# Side-chain swaps in a minibinder against CheW

The target is the chemotaxis protein CheW from Bacillota.

Target sequence: MAGTDNTLDILNLQLTGSENEEQLIIFTVGDEEFGLDVLSVQEIIRYTPPTKIPHAPSFVEGVIDFRGEVIPVLNMREKFGIDAASNKDFSVIVVIEFTGRIMGITVDGVSDIQNLPKEKIQQTPEFTSREKTKYLRAVGKLKERLILILDLGKIIDLNEEKKLDELLLPLNEQDNRLVENG

Starting binder sequence: SLRETMKKVRALVAEAKKAGKSALEVIKLVAKELNLPEEASKAVEEVVKERPDIKDVNELQSLGMIIALFMKNGKNPDPEDLKVIFFPFLYRNQ

Modelled complex:
Amino acid sequence: MAGTDNTLDILNLQLTGSENEEQLIIFTVGDEEFGLDVLSVQEIIRYTPPTKIPHAPSFVEGVIDFRGEVIPVLNMREKFGIDAASNKDFSVIVVIEFTGRIMGITVDGVSDIQNLPKEKIQQTPEFTSREKTKYLRAVGKLKERLILILDLGKIIDLNEEKKLDELLLPLNEQDNRLVENG
Amino acid sequence: SLRETMKKVRALVAEAKKAGKSALEVIKLVAKELNLPEEASKAVEEVVKERPDIKDVNELQSLGMIIALFMKNGKNPDPEDLKVIFFPFLYRNQ
Repeated sequence: MAGTDNTLDILNLQLTGSENEEQLIIFTVGDEEFGLDVLSVQEIIRYTPPTKIPHAPSFVEGVIDFRGEVIPVLNMREKFGIDAASNKDFSVIVVIEFTGRIMGITVDGVSDIQNLPKEKIQQTPEFTSREKTKYLRAVGKLKERLILILDLGKIIDLNEEKKLDELLLPLNEQDNRLVENG
Repeated sequence: SLRETMKKVRALVAEAKKAGKSALEVIKLVAKELNLPEEASKAVEEVVKERPDIKDVNELQSLGMIIALFMKNGKNPDPEDLKVIFFPFLYRNQ
């Protein structure tokens, strides 16, 4: 009984600490640092230009082949309205999964993975009017760093999602169309 | 699972730092825990050698979890890939 009680005390301390923290991957877009749930990340890939799709929205950089599936890659500078004039020598594609959907996001670099205590995280006000803040759920502080925490459910709205589905469906079944010219 | 691997890496780093191990010793233990191939282990050690200011438990935990994430899909990191991913680490204090 005593050994069990001591084990539960240690577990409770560790679980309480884990439940009071968020584990975020932190990356840069322009001069800003952003974070998202690290468990949403499938892979980090060295940047190569995605294959462009005709008539895609401007924030869609193109597509890549990810483990046999054609997935869209979003240009986060375009999505956030950040000036894209800077060099991207250290850009990477972060492959994420959210609500059963896999997509890539192009970012300027990955900073680190951090555990932020919830007391260092402030929820964003619902009435914020800034364009890039509409994709956020919270703001976190890490020493002198300000981390803009993304809400993956807000990055693509329903209309954008439908448009992406329409563009990608033929590509995932397109191998037969190249035969028609022969 | 990646969640379980990251919990093991976090615990390993915390335990090693509590025992007074150096950053290089800690990352070698992480590489062994993750079963990194020799080439990947050397690449990770080079990153730590280039960043001697990485000493904090949180920084070493972050590095170990990034390595775990990178290795999840069987991709062997090369030093140039790791340097691109860790570029902001190198310039964060400027």

All structures and binding outcomes here are computed predictions, with nothing measured at the bench.

## Helices 1 and 4 and the flanking loops

Predicted binding after L2V+S62N is far weaker than for the starting design, which remains the parent. In the parent, binder Leu2 only grazes target Val41, while Ser62 on helix 4 hydrogen-bonds to the backbone of target Ile113. The candidate has no reliable bound structure. Asparagine may be too large to sit so close to a strand, though the two swaps can't be separated.

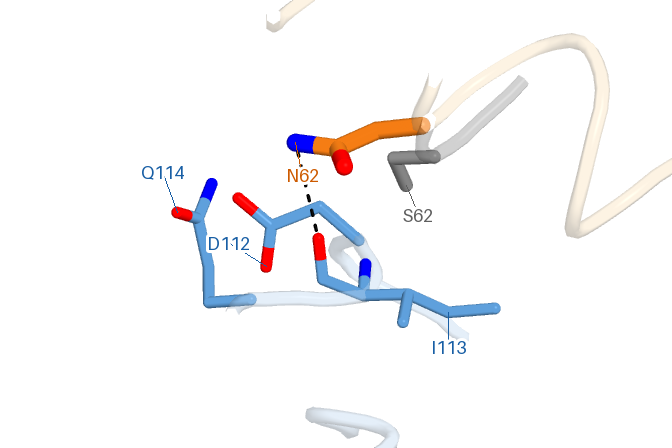
S62N beside target Asp112, Ile113 and Gln114, with the old side chain gray, the new one orange and target residues blue. Dashes in these pictures mark polar contacts in a single prediction; the text counts only contacts that most of the models share.

If L69F+E80N goes ahead, the parent is expected to be the better binder by far. Binder Leu69 rests against target Val41 and Ile44, whereas Glu80 hardly reaches target Arg46. No convincing complex emerges, perhaps because a rigid phenyl ring fits that hydrophobic patch less well than leucine.

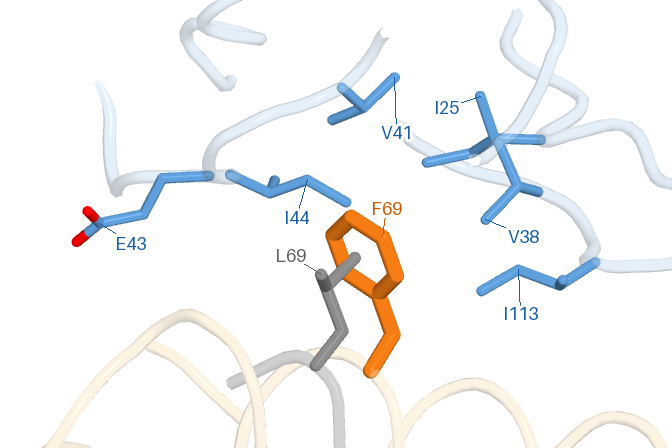
L69F among target Val38, Val41, Ile44 and Ile113.

With K75Y+R92S, modelled binding gets much worse, and the binder's placement becomes uncertain. Both swaps remove a positive charge from a binder loop. Lys75 merely brushes target Glu43, but Arg92 forms a salt bridge with target Asp112, despite the target's Arg145 nearby. Reduced attraction to these acidic residues may contribute.

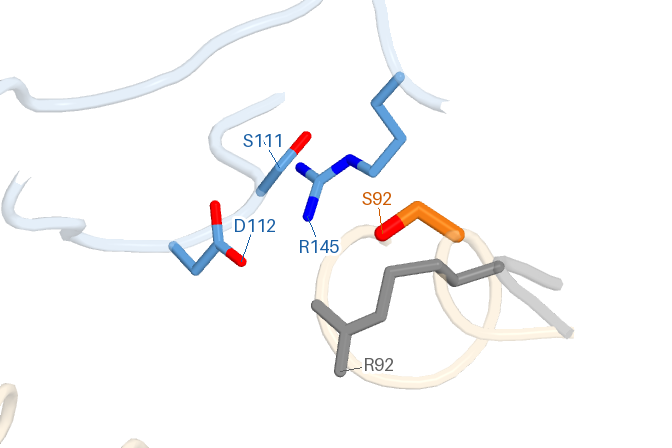
R92S near target Ser111, Asp112 and Arg145.

Computed binding after M6R+F70V is far weaker, with no dependable docking arrangement. In the parent, Met6 on helix 1 leans on target Val38, and Phe70 skims target Ile44. Putting a charged group against valine is a plausible cost, although shrinking residue 70 could matter too.

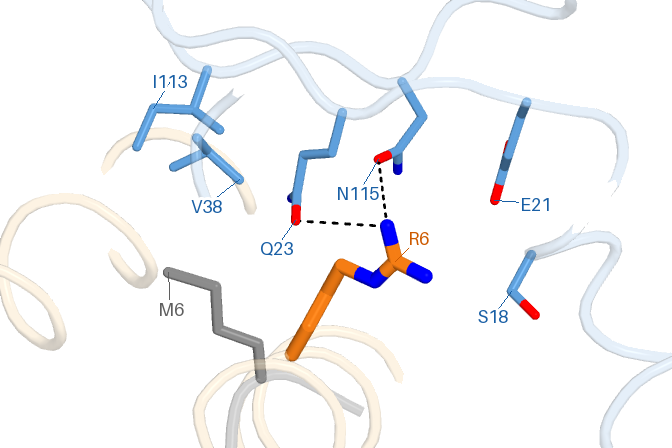
M6R near target Gln23, Val38 and Ile113.

Make R10N+E80R, and the candidate is predicted to roughly match the parent, so neither swap is kept. Binder Asn10 retains only some of arginine's glancing contacts, those with target Gln23 and Asn115, and Arg80 finds no steady partner. Elsewhere, binder Lys72 gains a hydrogen bond to the target's Val41 backbone, while Pro88 leaves target Ser111. Both swapped positions look peripheral, which would explain their tolerance.

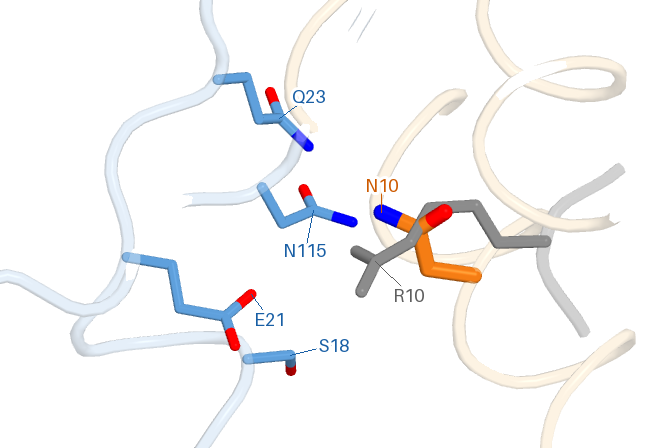
R10N beside target Ser18, Glu21, Gln23 and Asn115.

When it comes to I66N+N73K, predicted binding drops sharply and no clear binding mode remains. The parent's Ile66 lies against target Asp112 and Ile113, and its Asn73 hydrogen-bonds to target Glu43, Arg67 and the Gln42 backbone. The candidate gives up both a nonpolar surface and an amide that can donate and accept hydrogen bonds. Either could explain the drop.

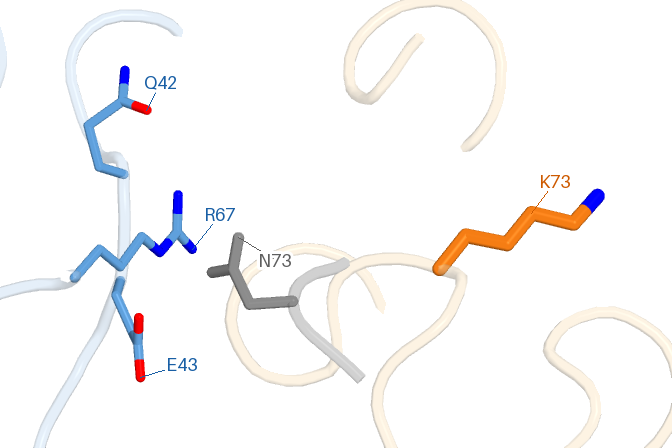
N73K laid onto the parent's pose, with target Gln42, Glu43 and Arg67.

Modelled binding after I66Y+K75N is about the same, and the parent stays. The binder shifts, with Tyr66 keeping target Ile113 and trading Asp112 for Val110, while binder Asn75 makes no lasting contact. Binder Glu80 now forms a salt bridge with target Arg46, and Val84 moves from target Phe90 to that same arginine. Position 66 seems able to take a larger side chain that still offers nonpolar surface.

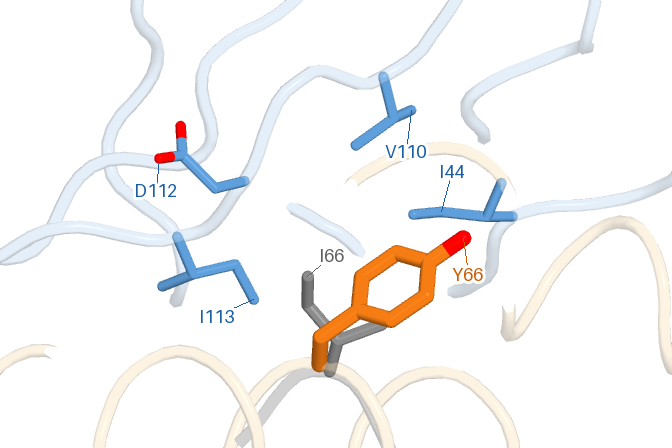
I66Y among target Ile44, Val110, Asp112 and Ile113.

If N73E+R92E goes in, the parent is predicted to bind far better, and the candidate can't be placed with confidence. Binder Asn73 originally hydrogen-bonds to target Glu43, and Arg92 pairs with target Asp112. Each swap would set a carboxylate opposite another, so repulsion is a reasonable explanation at either site.

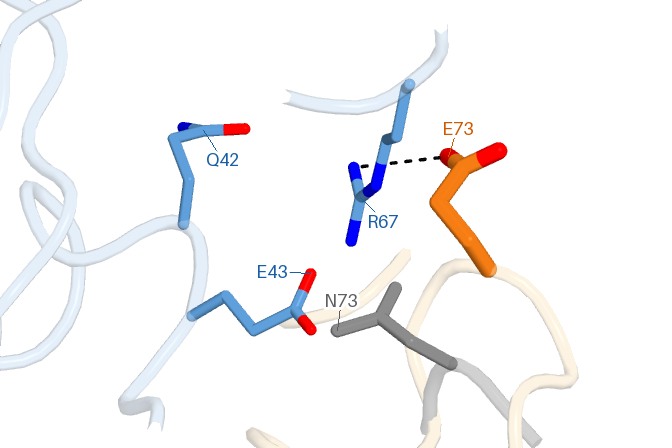
N73E beside target Gln42, Glu43 and Arg67.

## The target strands around Ile44 and Ile113

With F70Q+D81H, computed binding gets better, and this candidate becomes the parent. Where binder Phe70 only skimmed target Ile44, Gln70 sits against it and hydrogen-bonds to its backbone. Binder residue 81 exchanges a salt bridge to target Arg46 for contact with Ile45. Exposed backbone groups on a strand make good partners for an amide, which may be why glutamine suits this spot, but neither swap is tested alone.

The pose also shifts. Binder Ser62 meets target Asp112, Lys72 bonds to the target's Val41 backbone, and Lys75 approaches the like-charged target Arg67. Binder Arg3, Val84 and Pro88 lose their packing with target Leu39, Phe90 and Ser111, respectively.

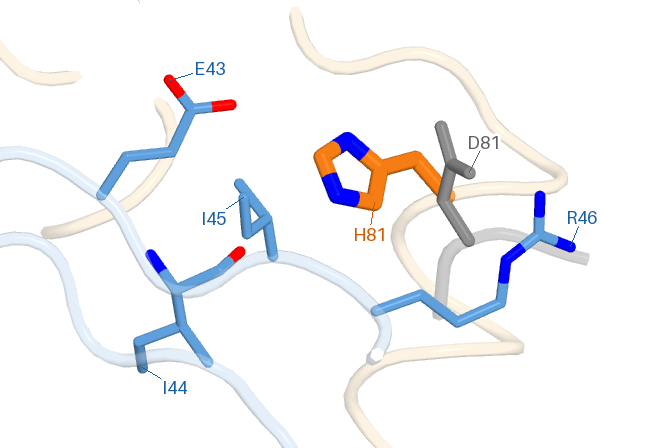
D81H with the old binder laid onto the new pose, beside target Glu43, Ile44, Ile45 and Arg46.

Predicted binding after S62M+K72V is far weaker than for the new parent, with no trustworthy complex. Binder Ser62 and Lys72 both hydrogen-bond to the target backbone, at Ile113 and Val41. Neither replacement side chain can reproduce those bonds, and methionine may also crowd the strand.

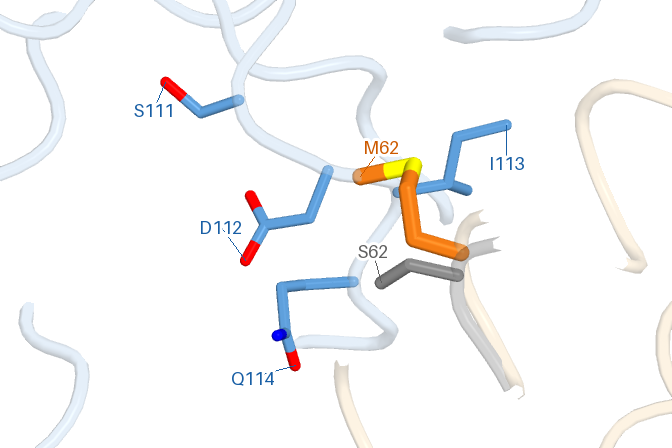
S62M laid onto the parent's pose, with target Ser111, Asp112, Ile113 and Gln114.

If M65V+K75T goes ahead, the parent is expected to remain the better binder. Binder Val65 still reaches target Ile113, as methionine does, but Thr75 loses the salt bridge that Lys75 makes with target Glu43 in this parent. The binder shifts, and although its Asn73 picks up target Arg67 and the Gln42 backbone, its Gln70 and Lys72 lose their bonds to the target backbone. The cost may therefore spread beyond the swapped residues.

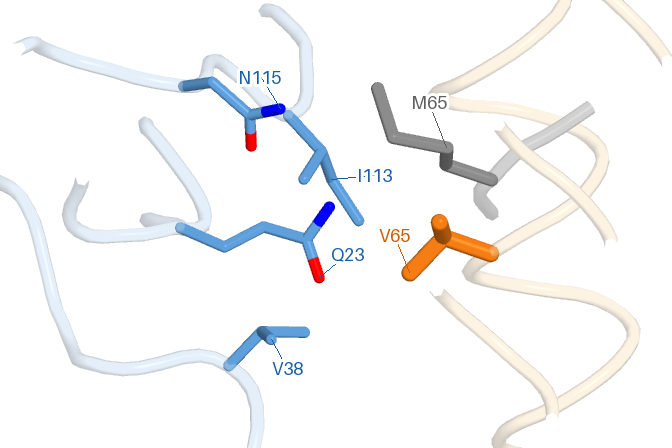
M65V near target Gln23, Val38, Ile113 and Asn115.

As for N58S+K72S, modelled binding gets worse. Binder residue 58 only grazes target Gln114 either way. Ser72 loses lysine's bond to the target's Val41 backbone and just brushes target Gln42. Binder Lys75 also loses its salt bridge to target Glu43, though Arg3 regains target Leu39. The contacts suggest that serine is too short at 72.

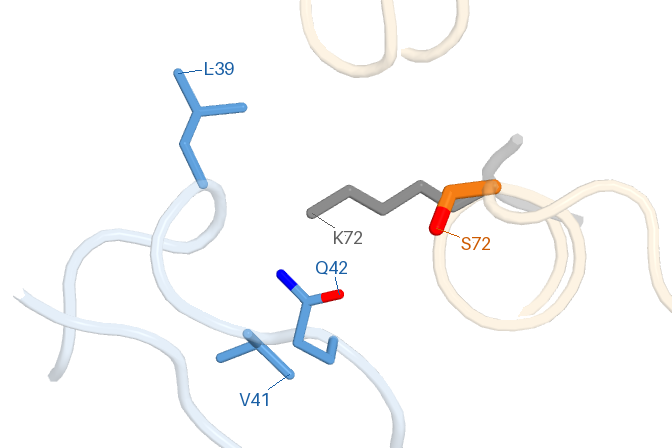
K72S beside target Leu39, Val41 and Gln42.

Computed binding after Q70H+R92L is much weaker, leaving no well-defined bound position. In this parent, Arg92 has only slight contact with target Ser111, whereas Gln70 bonds to the target's Ile44 backbone. Histidine can form hydrogen bonds too, but its ring may not reproduce glutamine's reach and angle. A cost from binder Leu92 can't be excluded.

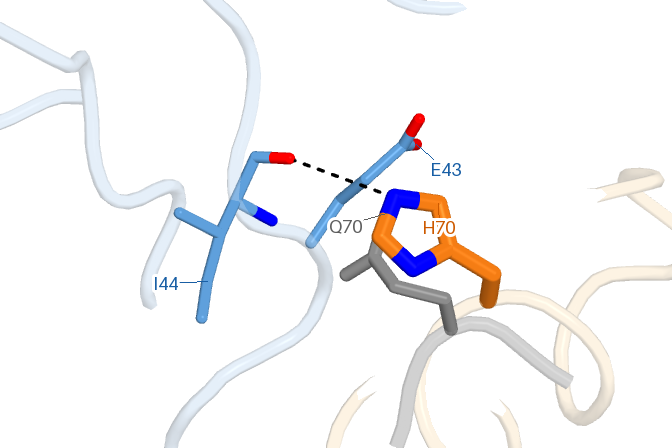
Q70H beside target Glu43 and Ile44.

Make R3V+N58S, and the prediction is roughly a tie, so the parent stays. Binder Val3 nestles against target Leu39, which arginine only skims, and residue 58 remains on the fringe of target Gln114. An added contact at the rim need not bring a gain. Since N58S is tolerated here, K72S is the likelier cause of the earlier decline.

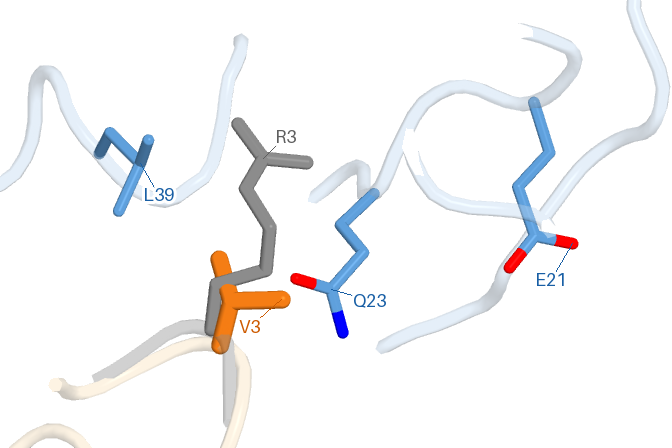
R3V near target Glu21, Gln23 and Leu39.

With S62Q+L69K, predicted binding falls steeply, and no credible arrangement is found. The parent's Leu69 sits among target Val38, Val41 and Ile44, a poor environment for lysine's charge. Glutamine also lengthens binder residue 62, where serine already reaches the target's Ile113 backbone. Either mismatch might be enough.

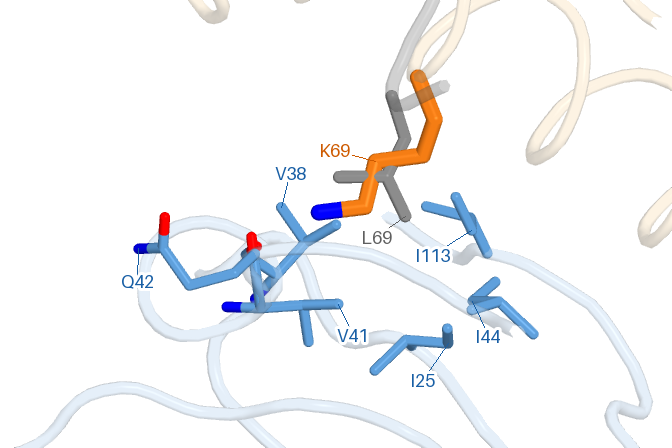
L69K laid onto the parent's pose, among target Val38, Val41, Ile44 and Ile113.

## Helix 5 and the interface rim

Modelled binding after H81F+F89I is far stronger, and both swaps carry forward into a new parent. Binder His81 rested on target Ile45, while Phe81 spreads across target Ile44, Ile45, Arg46 and Val92. Binder Ile89 settles against target Val110, where Phe89 had only brushed target Ser111. Binder Arg3 and Asn58 also close in on target Leu39 and Gln114. Better burial of nonpolar surface probably explains the gain, though each swap's share is unknown.

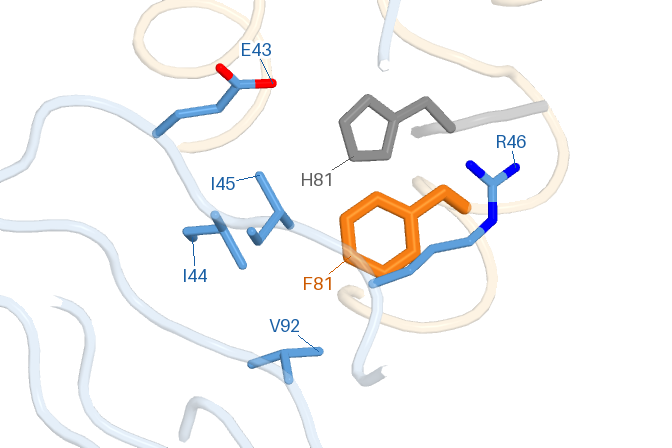
H81F among target Ile44, Ile45, Arg46 and Val92.

If K72I+F81K goes in, this parent is predicted to be much the better binder, and the candidate's placement is unreliable. Binder Ile72 can't supply lysine's hydrogen bond to the target's Val41 backbone. Lys81 replaces the ring lying across target Ile44, Ile45 and Val92 with a positive charge near target Arg46. Both changes plausibly hurt.

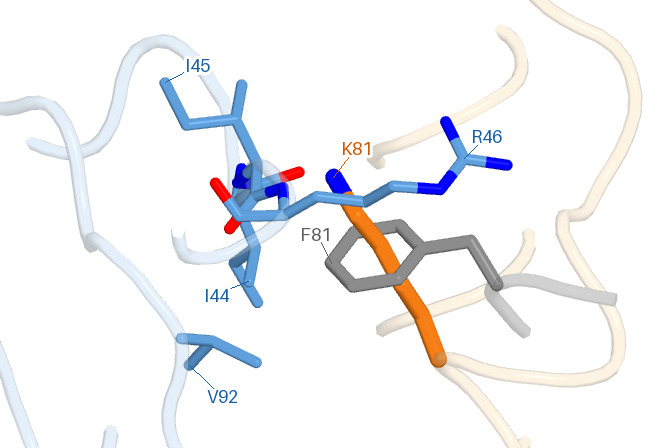
F81K laid onto the parent's pose, with target Ile44, Ile45, Arg46 and Val92.

When it comes to N58H+D78M, computed binding gets far worse, with no convincing complex. In this parent, Asn58 hydrogen-bonds to target Asp112 and lies against target Gln114, while Asp78 forms a salt bridge with target Arg46. Methionine can't make that ion pair, and histidine may fit poorly now that position 58 is more closely engaged.

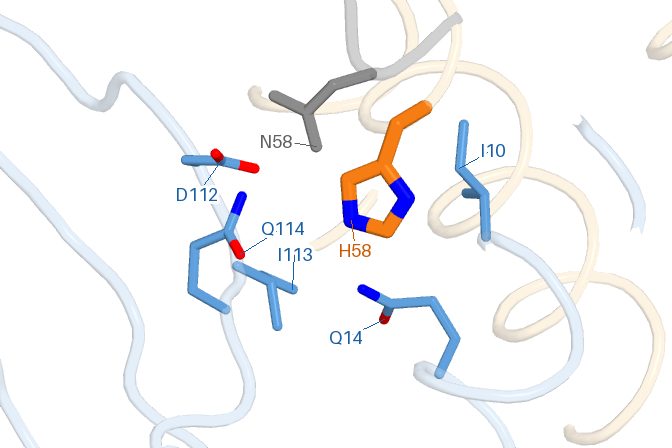
N58H near target Asp112, Ile113 and Gln114.

## The interface as a whole

The best design by predicted binding carries F70Q+D81F+F89I relative to the start. It ranks far above the start, and its interface is modelled with confidence.

Final binder sequence: SLRETMKKVRALVAEAKKAGKSALEVIKLVAKELNLPEEASKAVEEVVKERPDIKDVNELQSLGMIIALQMKNGKNPDPEFLKVIFFPILYRNQ

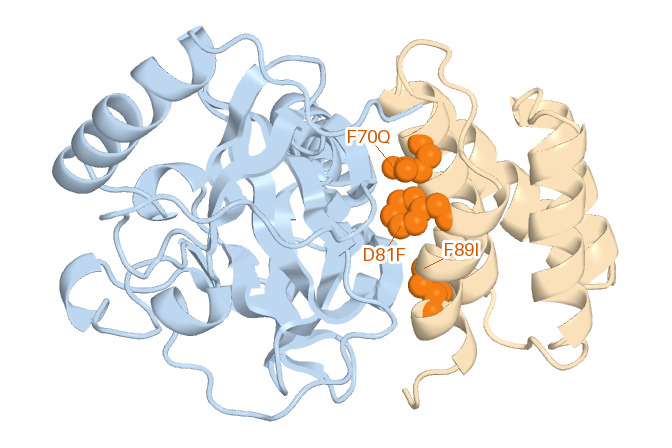
The whole final complex, with the target pale blue, the binder pale orange and side chains that differ from the start as orange spheres.

Because the swaps come in pairs, preferences at single positions are inferences. The predictions favor a binder that covers CheW's nonpolar side chains: Met6 on target Val38, Met65 and Ile66 on target Ile113, Leu69 on target Val41 and Ile44, Phe81 across target Ile45 and Val92, and Ile89 on target Val110. Binder Val84, Phe87 and Pro88 extend that cover to target Phe90.

They also favor polar side chains of the right length to reach the target backbone: a small serine at binder position 62, glutamine at 70 and a long lysine at 72. Around these, binder Lys75 and Asp78 complement the charges of target Glu43 and Arg46, and binder Asn58 hydrogen-bonds to target Asp112. Binder positions 3, 10 and 80 appear more forgiving, and 66 accepts tyrosine.

The predictions argue against bulk at binder position 62, a ring at 69, positive charge at the nonpolar contacts of 6, 69 and 81, acids facing target Glu43 or Asp112, and swaps that give up the hydrogen bonds to the target backbone.